Student: What is the target, and where is the site?

Tutor: It is peptidyl-tRNA hydrolase, which frees tRNA from unfinished peptides. The site is a mostly helical surface with neighbouring strands and loops. Every structure and outcome here is a model's prediction, not a laboratory measurement.

Student: Here is the target: MNSPSKCYIVIRNDLDMPEGKFGAQIGHGIDAVWKEVLVAGTMVRAANIANEQPKERDIKIQDEISKWVSDGSRKIILKTKSEDELLKIYKKVLSEGCICTKIYDYGFNFFDGLTLTGIVVHPCSEEIKTLKRVRLW

And the starting 77-residue minibinder: NDDDDEERLDRLLKKLKKLMKKIDKNGDDDDSDEDKKEAKKIARKLAELLRKLIRNQPIDDEEFFEVMELIEEVLGL

Structure prediction before any mutation:
């Protein structure tokens, strides 16, 4: 499949976040993507120095992030009605073989402590069937 | 379980730092080669643990980058 690479971020719409808090969740999701890329890159370089074959998963992460950047770093923001629905989406996306990261926020002055606010599906060129039915923000 | 991963991170960091100090003290003798191999093994474990932590729970940004810098130092990057 030769589709553009896209980064889907699913944010809870039941939390009534102010626009600033909503925007921060997207930032947290992108931070997680780049942290994963950094770890994968370190492991590839370490394998090369040791004259070992890098792990295929780390090579794929490096290849996919390069394609995502080349394709314009598209981010698509979706919404969900509840924590339970978010976690169902999370598990289904993982079962499709995607890298997916939970987004947490302390929400100083807004949330009562550490809150699961969304998920980021790391850049992917393949169709993600689970997300076809998840509504745009 | 997530608390277990943070405790594992701390234990591995402590073990690695202690081993790095031992390596620095002993220089290039034969005993240091085994310690260097062990240090690289621990650094790889730390990298995999960081990946798990990133995906599943918040981790302090300063801590993440400090651990990554240490991993890269040990692995010769």
């Amino acid at each position: 499949m030769n589709s553009p690479s896209k980064c889907y971020i699913v944010i809870r719409n039941d939390l009534d976040m102010p626009e600033g808090k909503f925007g921060a969740q997207i930032g947290h999701g992108i931070d997680a993507v780049w942290k994963e890329v950094l770890v994968a890159g370190t492991m590839v370089r370490a394998a090369n120095i040791a004259n070992e074959q890098p792990k295929e998963r780390d090579i794929k992460i490096q290849d996919e992030i390069s394609k995502w950047v080349s394709d314009g770093s598209r981010k698509i923001i979706l919404k969900t009605k509840s924590e339970d629905e978010l976690l169902k989406i999370y598990k289904k996306v993982l079962s499709e073989g995607c890298i997916c990261t939970k987004i947490y926020d302390y929400g100083f002055n807004f949330f009562d402590g550490l809150t699961l606010t969304g998920i980021v599906v790391h850049p992917c060129s393949e169709e993600i069937k689970t997300l076809k039915r998840v509504r745009l923000w | 379980n997530d608390d277990d991963d943070e405790e594992r991170l701390d234990r591995l960091l402590k073990k690695l730092k202690k081993l790095m100090k031992k390596i620095d003290k002993n220089g290039d003798d034969d005993d240091s080669d085994e310690d260097k191999k062990e240090a690289k093994k621990i650094a790889r474990k730390l990298a995999e643990l960081l990946r798990k932590l990133i995906r599943n729970q918040p981790i302090d940004d300063e801590e993440f980058f400090e651990v990554m810098e240490l991993i890269e130092e040990v692995l010769g990057l």

Each candidate modifies the parent sequence, the best design so far. I claim E48N with F64E improves predicted binding. Do you agree?

Tutor: I disagree; it is predicted to bind far worse, with no reliable placement. In the parent, binder Glu48 pairs with target Arg57, and binder Phe64 rests on target Lys35 and Val39. Removing one charge and putting another against valine could both hurt.

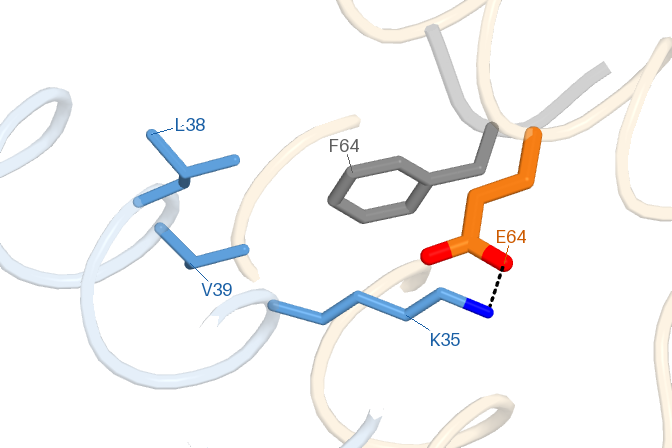
F64E near target Lys35, Leu38 and Val39, with the old side chain gray, the new one orange and target residues blue. Each close-up shows one of several predicted models, with close polar atoms joined by dashes; some don't hold up in repeat predictions, and the text doesn't count them.

Student: Gain, loss or no change from R51I, R55W and P58N?

Tutor: A large predicted loss, again without a trustworthy pose. Both binder arginines form salt bridges to target Glu36, and binder Pro58 lies against target Tyr104 and Leu114. The replacements cannot form those bridges, but no single culprit is identifiable.

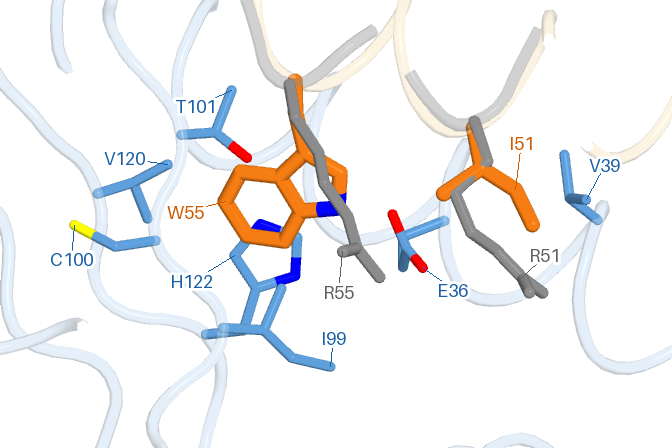
R51I and R55W overlaid on the parent's pose, near target Glu36, Val39 and Ile99.

Student: Is binding lost with E48D, R51K and L77M?

Tutor: Yes, predicted binding declines sharply. On helix 2, the shorter Asp48 loses target Arg57, while Lys51 keeps target Asp58 but misses Glu36. At the binder's tail, Met77 gives up leucine's hold on target Thr42, Arg45, Ala46 and Ile49. Preserving charge apparently isn't enough.

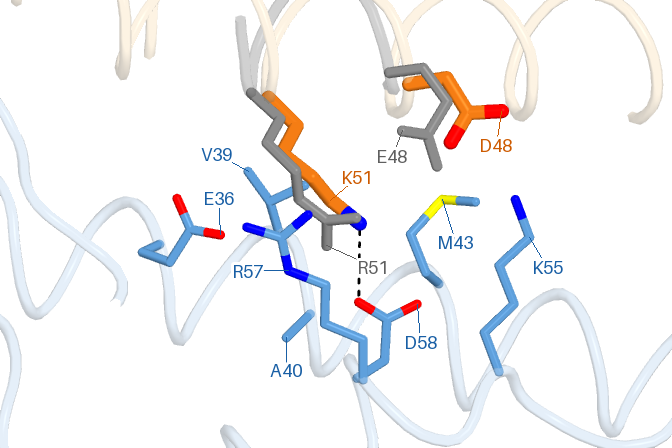
R51K and E48D near target Glu36, Arg57 and Asp58.

Student: Could you check whether R44L, E48Q and D61Q give the target a stronger partner?

Tutor: No, a weaker one is predicted. These binder positions lose their salt bridges to target Glu52, Arg57 and Lys35, respectively. Leu44 and Gln48 touch target Met43, and Gln61 hydrogen-bonds to target Lys35, which seems insufficient compensation.

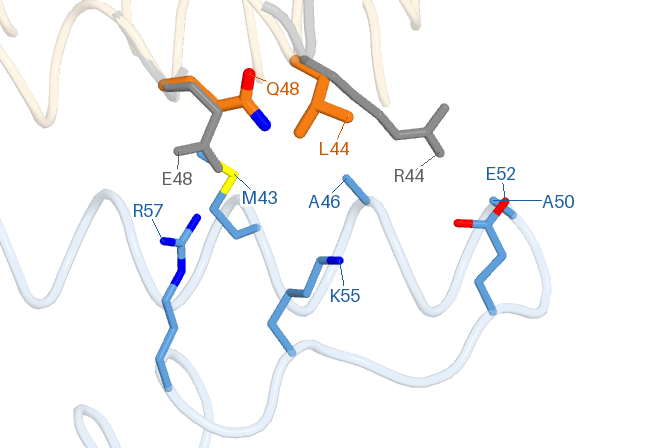
R44L and E48Q near target Met43, Glu52 and Arg57.

Student: Suppose I claim A47G, R51F and E72Y make a better binder.

Tutor: I disagree; the prediction is about equal. Binder Phe51 trades salt bridges for broad contact with target Glu36, Val39, Ala40, Arg57 and Ile61. Meanwhile, binder Gly47 only grazes target Met43, and Tyr72 loses the bridge to target Arg45. Gains and losses may cancel.

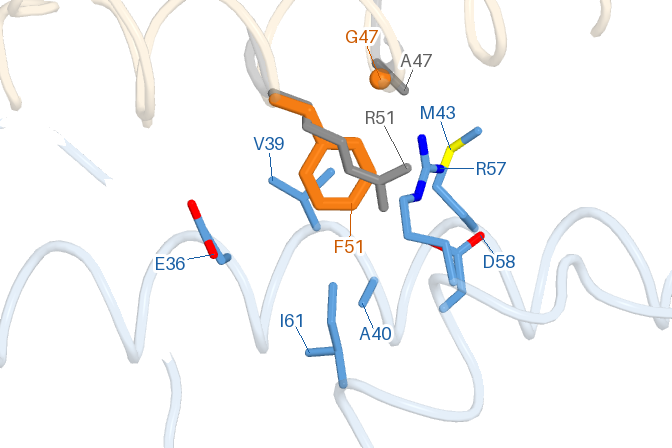
R51F and A47G near target Val39, Ala40, Met43 and Ile61.

Student: What about L49A with R55Y: gain, loss or no change?

Tutor: A predicted gain, and both substitutions carry forward. Binder Tyr55 replaces the salt bridge to target Glu36 with a hydrogen bond, lays its ring against Glu36 and Ile99, and retains the backbone bond to target Lys102. Binder position 49 has no lasting contact either way, so tyrosine is the likelier cause.

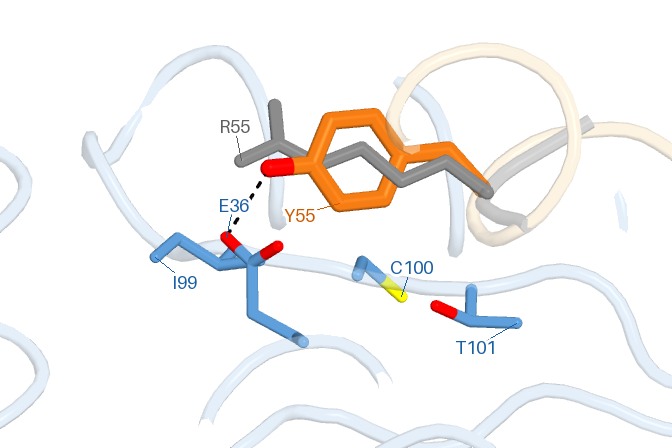
R55Y near target Glu36, Ile99 and Thr101.

Student: Do Y55F and F65L cost binding?

Tutor: Yes, it declines in the prediction. Binder Phe55 keeps the ring contacts but lacks the hydroxyl that bonds to target Glu36. On helix 3, the smaller Leu65 no longer reaches target Leu38. Either could contribute.

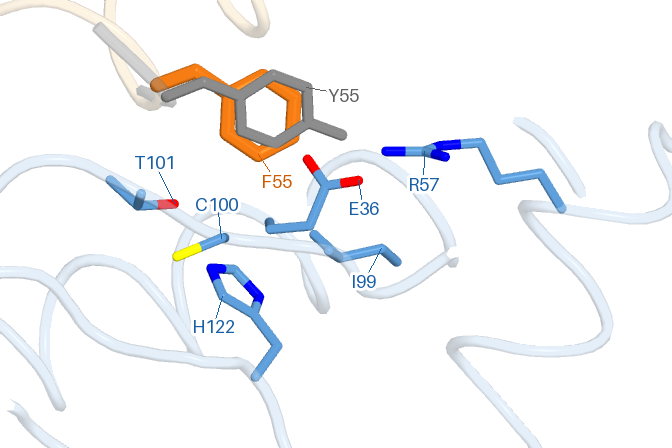
Y55F near target Glu36, Ile99 and His122.

Student: Would Y55Q, E72N and L77V make a stronger partner?

Tutor: No, a weaker one, by prediction. Binder Gln55 keeps only its backbone bond to target Lys102, leaving Glu36 and Ile99. Binder Asn72 loses the bridge to target Arg45, and Val77 falls short of target Thr42 and Ile49. Contact thins in separate places.

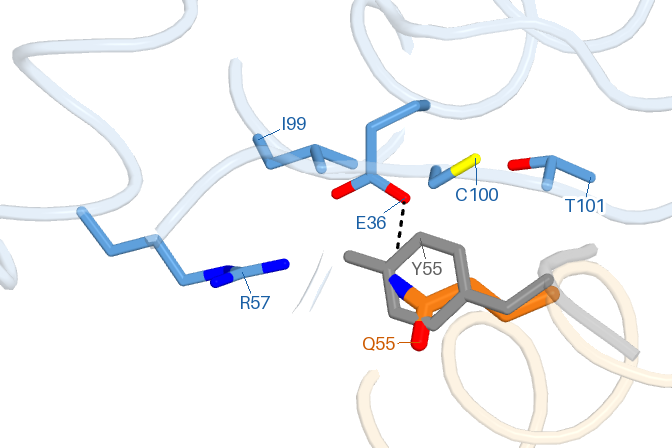
Y55Q near target Glu36, Ile99 and Thr101.

Student: My claim is that I54L, Y55M and E72R beat the parent sequence.

Tutor: I disagree; modelled binding is worse. Binder Met55 also loses target Glu36 and Ile99, so a flexible nonpolar chain seems a poor stand-in for tyrosine. Binder Leu54 loses target Ala32, and Arg72 cannot pair with the likewise positive target Arg45.

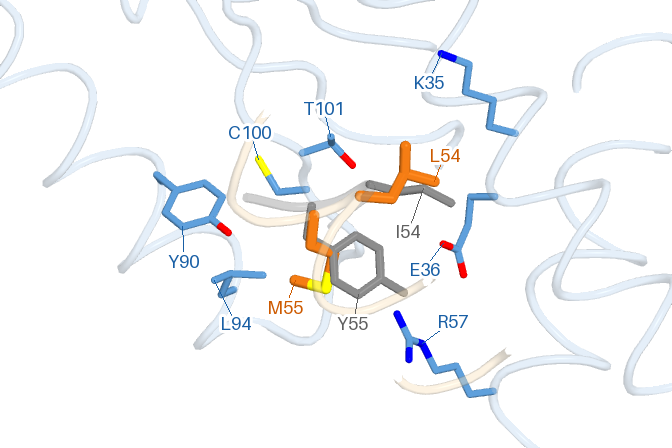
Y55M and I54L near target Lys35, Glu36 and Thr101.

Student: Gain, loss or no change from N56I, F65L and L77V?

Tutor: No real change is predicted. Binder Ile56 drops a hydrogen bond to target Tyr90, Leu65 leaves target Leu38, and Val77 loses target Ile49. These contacts look dispensable, which points to the missing hydroxyl in the earlier Y55F candidate.

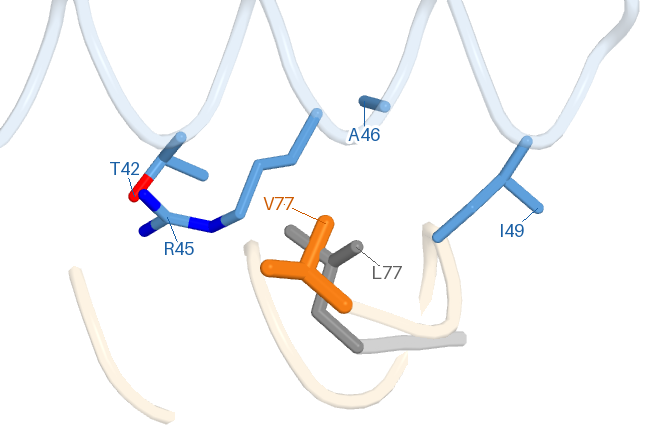
L77V near target Thr42, Arg45, Ala46 and Ile49.

Student: Is binding lost with Q57W and L77A?

Tutor: No, predicted binding is preserved. In the binder's loop, Trp57 lies against target Tyr104 and Leu114, where glutamine only brushed Tyr104. Binder Ala77 retains just target Arg45. The changes may offset each other, or both may matter little.

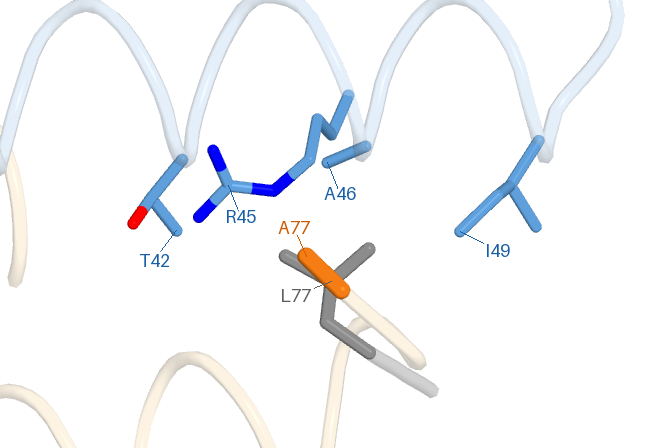
L77A near target Thr42, Arg45, Ala46 and Ile49.

Student: Could you check whether R44Q, A47L and R51Y give a stronger partner?

Tutor: Yes, a stronger one is predicted, and it becomes the parent sequence. Binder Tyr51 covers target Glu36, Val39, Ala40, Met43, Arg57 and Ile61, hydrogen-bonding to Asp58 and the Ala40 backbone. It also removes a positive charge beside target Arg57. Binder Leu47 extends from target Met43 to Val39 and Thr42, while Gln44 forfeits the bridge to target Glu52. Better filling of this partly nonpolar patch plausibly explains the gain, though no substitution is isolated.

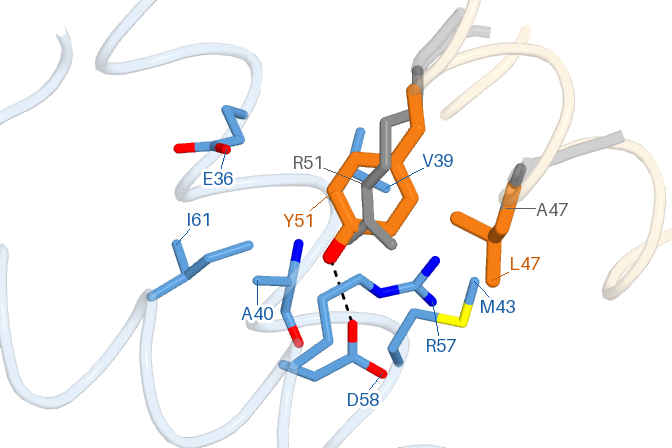
R51Y and A47L near target Val39, Ala40, Met43 and Asp58.

Student: I claim Y51M, P58V and G76R improve on that. Agree?

Tutor: No, they are predicted to be about equal. Binder Met51 loses tyrosine's hydrogen bonds but still covers target Glu36, Val39, Ala40 and Arg57. Binder Val58 keeps proline's contacts with target Tyr104 and Leu114, and Arg76 finds no lasting partner. Nonpolar coverage may do much of the work at 51.

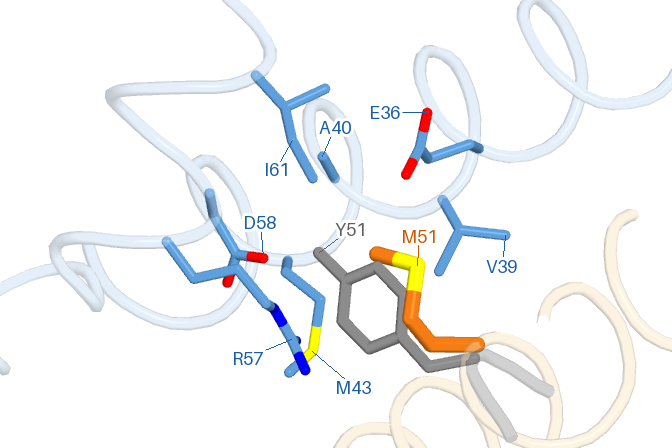
Y51M near target Glu36, Val39, Ala40 and Arg57.

Student: Y51W, N56V and F64Y: gain, loss or no change?

Tutor: A large predicted loss, with no dependable pose. Binder Asn56 only skims the target in the parent, whereas Tyr51 and Phe64 both press against target Val39. Enlarging those rings might crowd the interface, but there are no new contacts to confirm it.

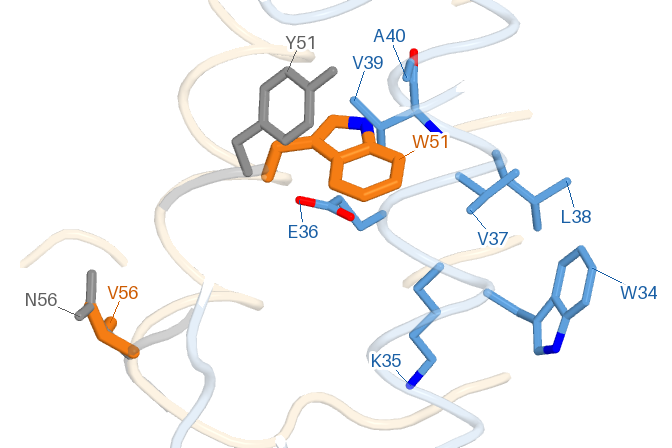
Y51W and N56V overlaid on the parent's pose, near target Glu36, Val39 and Ala40.

Student: Does binding suffer with Y51V and Y55R?

Tutor: Yes, predicted binding drops steeply. Binder Val51 touches only target Val39, leaving most of tyrosine's patch uncovered. Binder Arg55 regains a salt bridge to target Glu36 but loses Ile99 and His122. Valine is probably too short here.

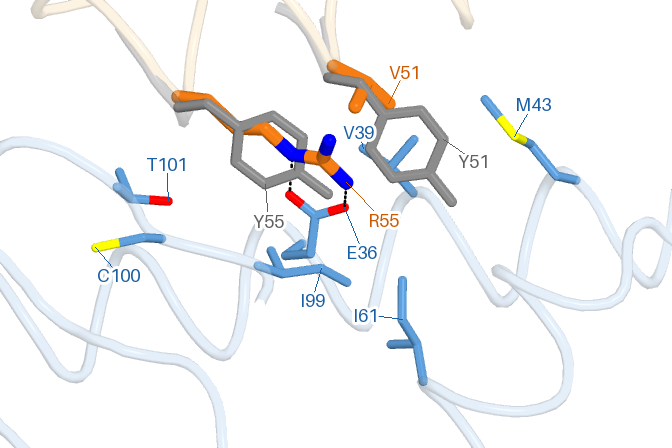
Y55R and Y51V near target Glu36, Val39 and Ile99.

Student: Do Y51F, E72F and L77F offer a stronger partner?

Tutor: No, a much weaker one is expected. Binder Phe51 keeps most ring contacts but loses its hydrogen bonds. Binder Phe72 loses polar links to target Thr42 and Arg45, and Phe77 shifts from target Ala46 to Thr42. Since phenylalanine and methionine at 51 were tolerated in other candidates, the missing hydroxyl alone hardly explains this.

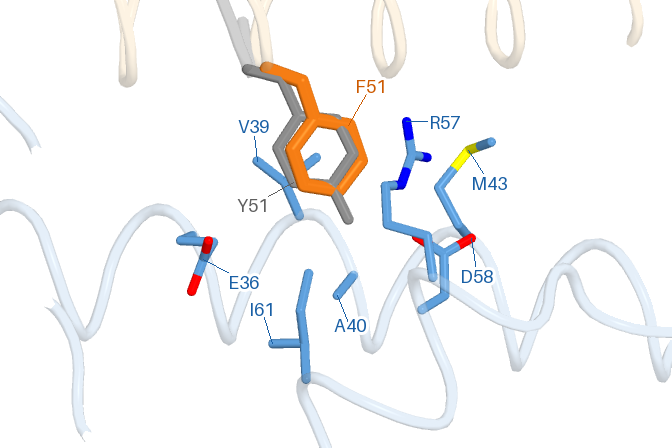
Y51F near target Val39, Ala40 and Asp58.

Student: Claim: L47V, Y55F and N56D make a better binder. Agree or disagree?

Tutor: Disagree; it is predicted to bind far worse. Binder Asp56 gains a salt bridge to target Lys102 and a hydrogen bond to Tyr90. However, binder Val47 loses target Val39, Phe55 cannot hydrogen-bond to target Glu36, and Tyr51 slips off target Glu36 and Ala40. The central fit seems to outweigh those additions.

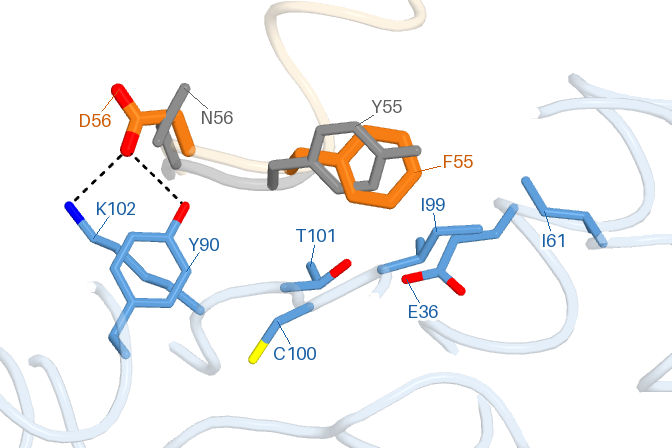
Y55F and N56D near target Glu36, Tyr90 and Lys102.

Student: Is it gain, loss or no change with Y55R and E72N?

Tutor: Essentially no change is predicted. Binder Arg55 bridges to target Glu36 and this time touches Ile99, while Asn72 hydrogen-bonds to target Arg45 in place of a salt bridge. Arginine can evidently serve here, which suggests valine was the main trouble in the Y51V candidate.

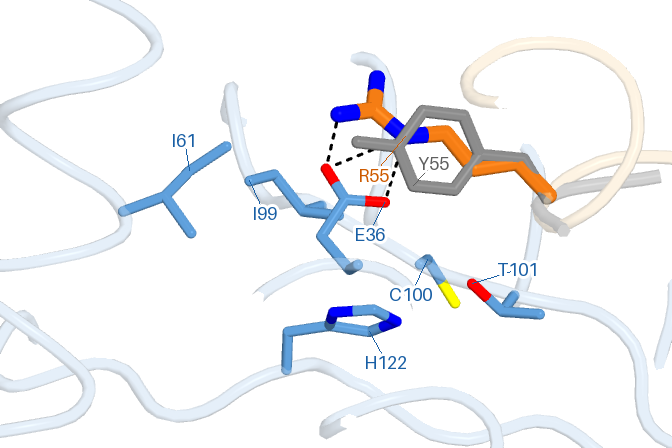
Y55R near target Glu36, Ile99 and His122.

Student: Is binding lost with I54T and M68R?

Tutor: Yes, the predicted decline is large, and no credible pose emerges. In the parent, binder Ile54 sits against target Ala32, Lys35 and Glu36, and binder Met68 against target Leu38 and Val39. Making these nonpolar contacts polar or charged is probably costly.

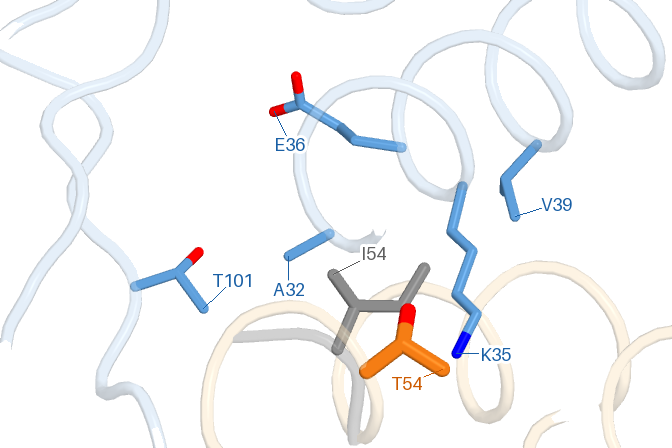
I54T overlaid on the parent's pose, near target Ala32, Lys35 and Glu36.

Student: Which design is best overall?

Tutor: The one carrying R44Q, A47L, L49A, R51Y and R55Y. Its interface is confidently modelled, and it is predicted to bind better than the start: NDDDDEERLDRLLKKLKKLMKKIDKNGDDDDSDEDKKEAKKIAQKLLEALYKLIYNQPIDDEEFFEVMELIEEVLGL

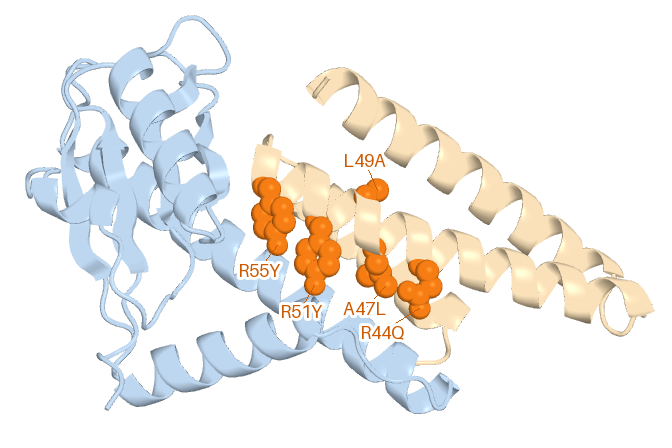
The final complex, with the target pale blue, the binder pale orange and side chains that differ from the start as orange spheres.

Student: So what does this target want from a binder?

Tutor: The predictions favor nonpolar cover for the target helix around Leu38, Val39 and Met43, supplied by binder Leu47, Tyr51, Ile54, Phe64 and Met68. Binder position 51 suits a side chain with broad reach: tyrosine features in the best design, and methionine is tolerated. Binder position 55 suits tyrosine, or sometimes arginine, each able to bond to target Glu36 and reach Ile99.

Around that centre, the favored design keeps binder Glu48, Asp61 and Glu72 opposite target Arg57, Lys35 and Arg45, and a small nonpolar residue at 58 against target Tyr104 and Leu114. Binder positions 65 and 77 appear more forgiving.

The predictions argue against valine or tryptophan at 51, side chains at 55 that cannot bond to target Glu36, and polar replacements at 54, 64 or 68. Because the substitutions come in groups, each of these preferences remains an inference.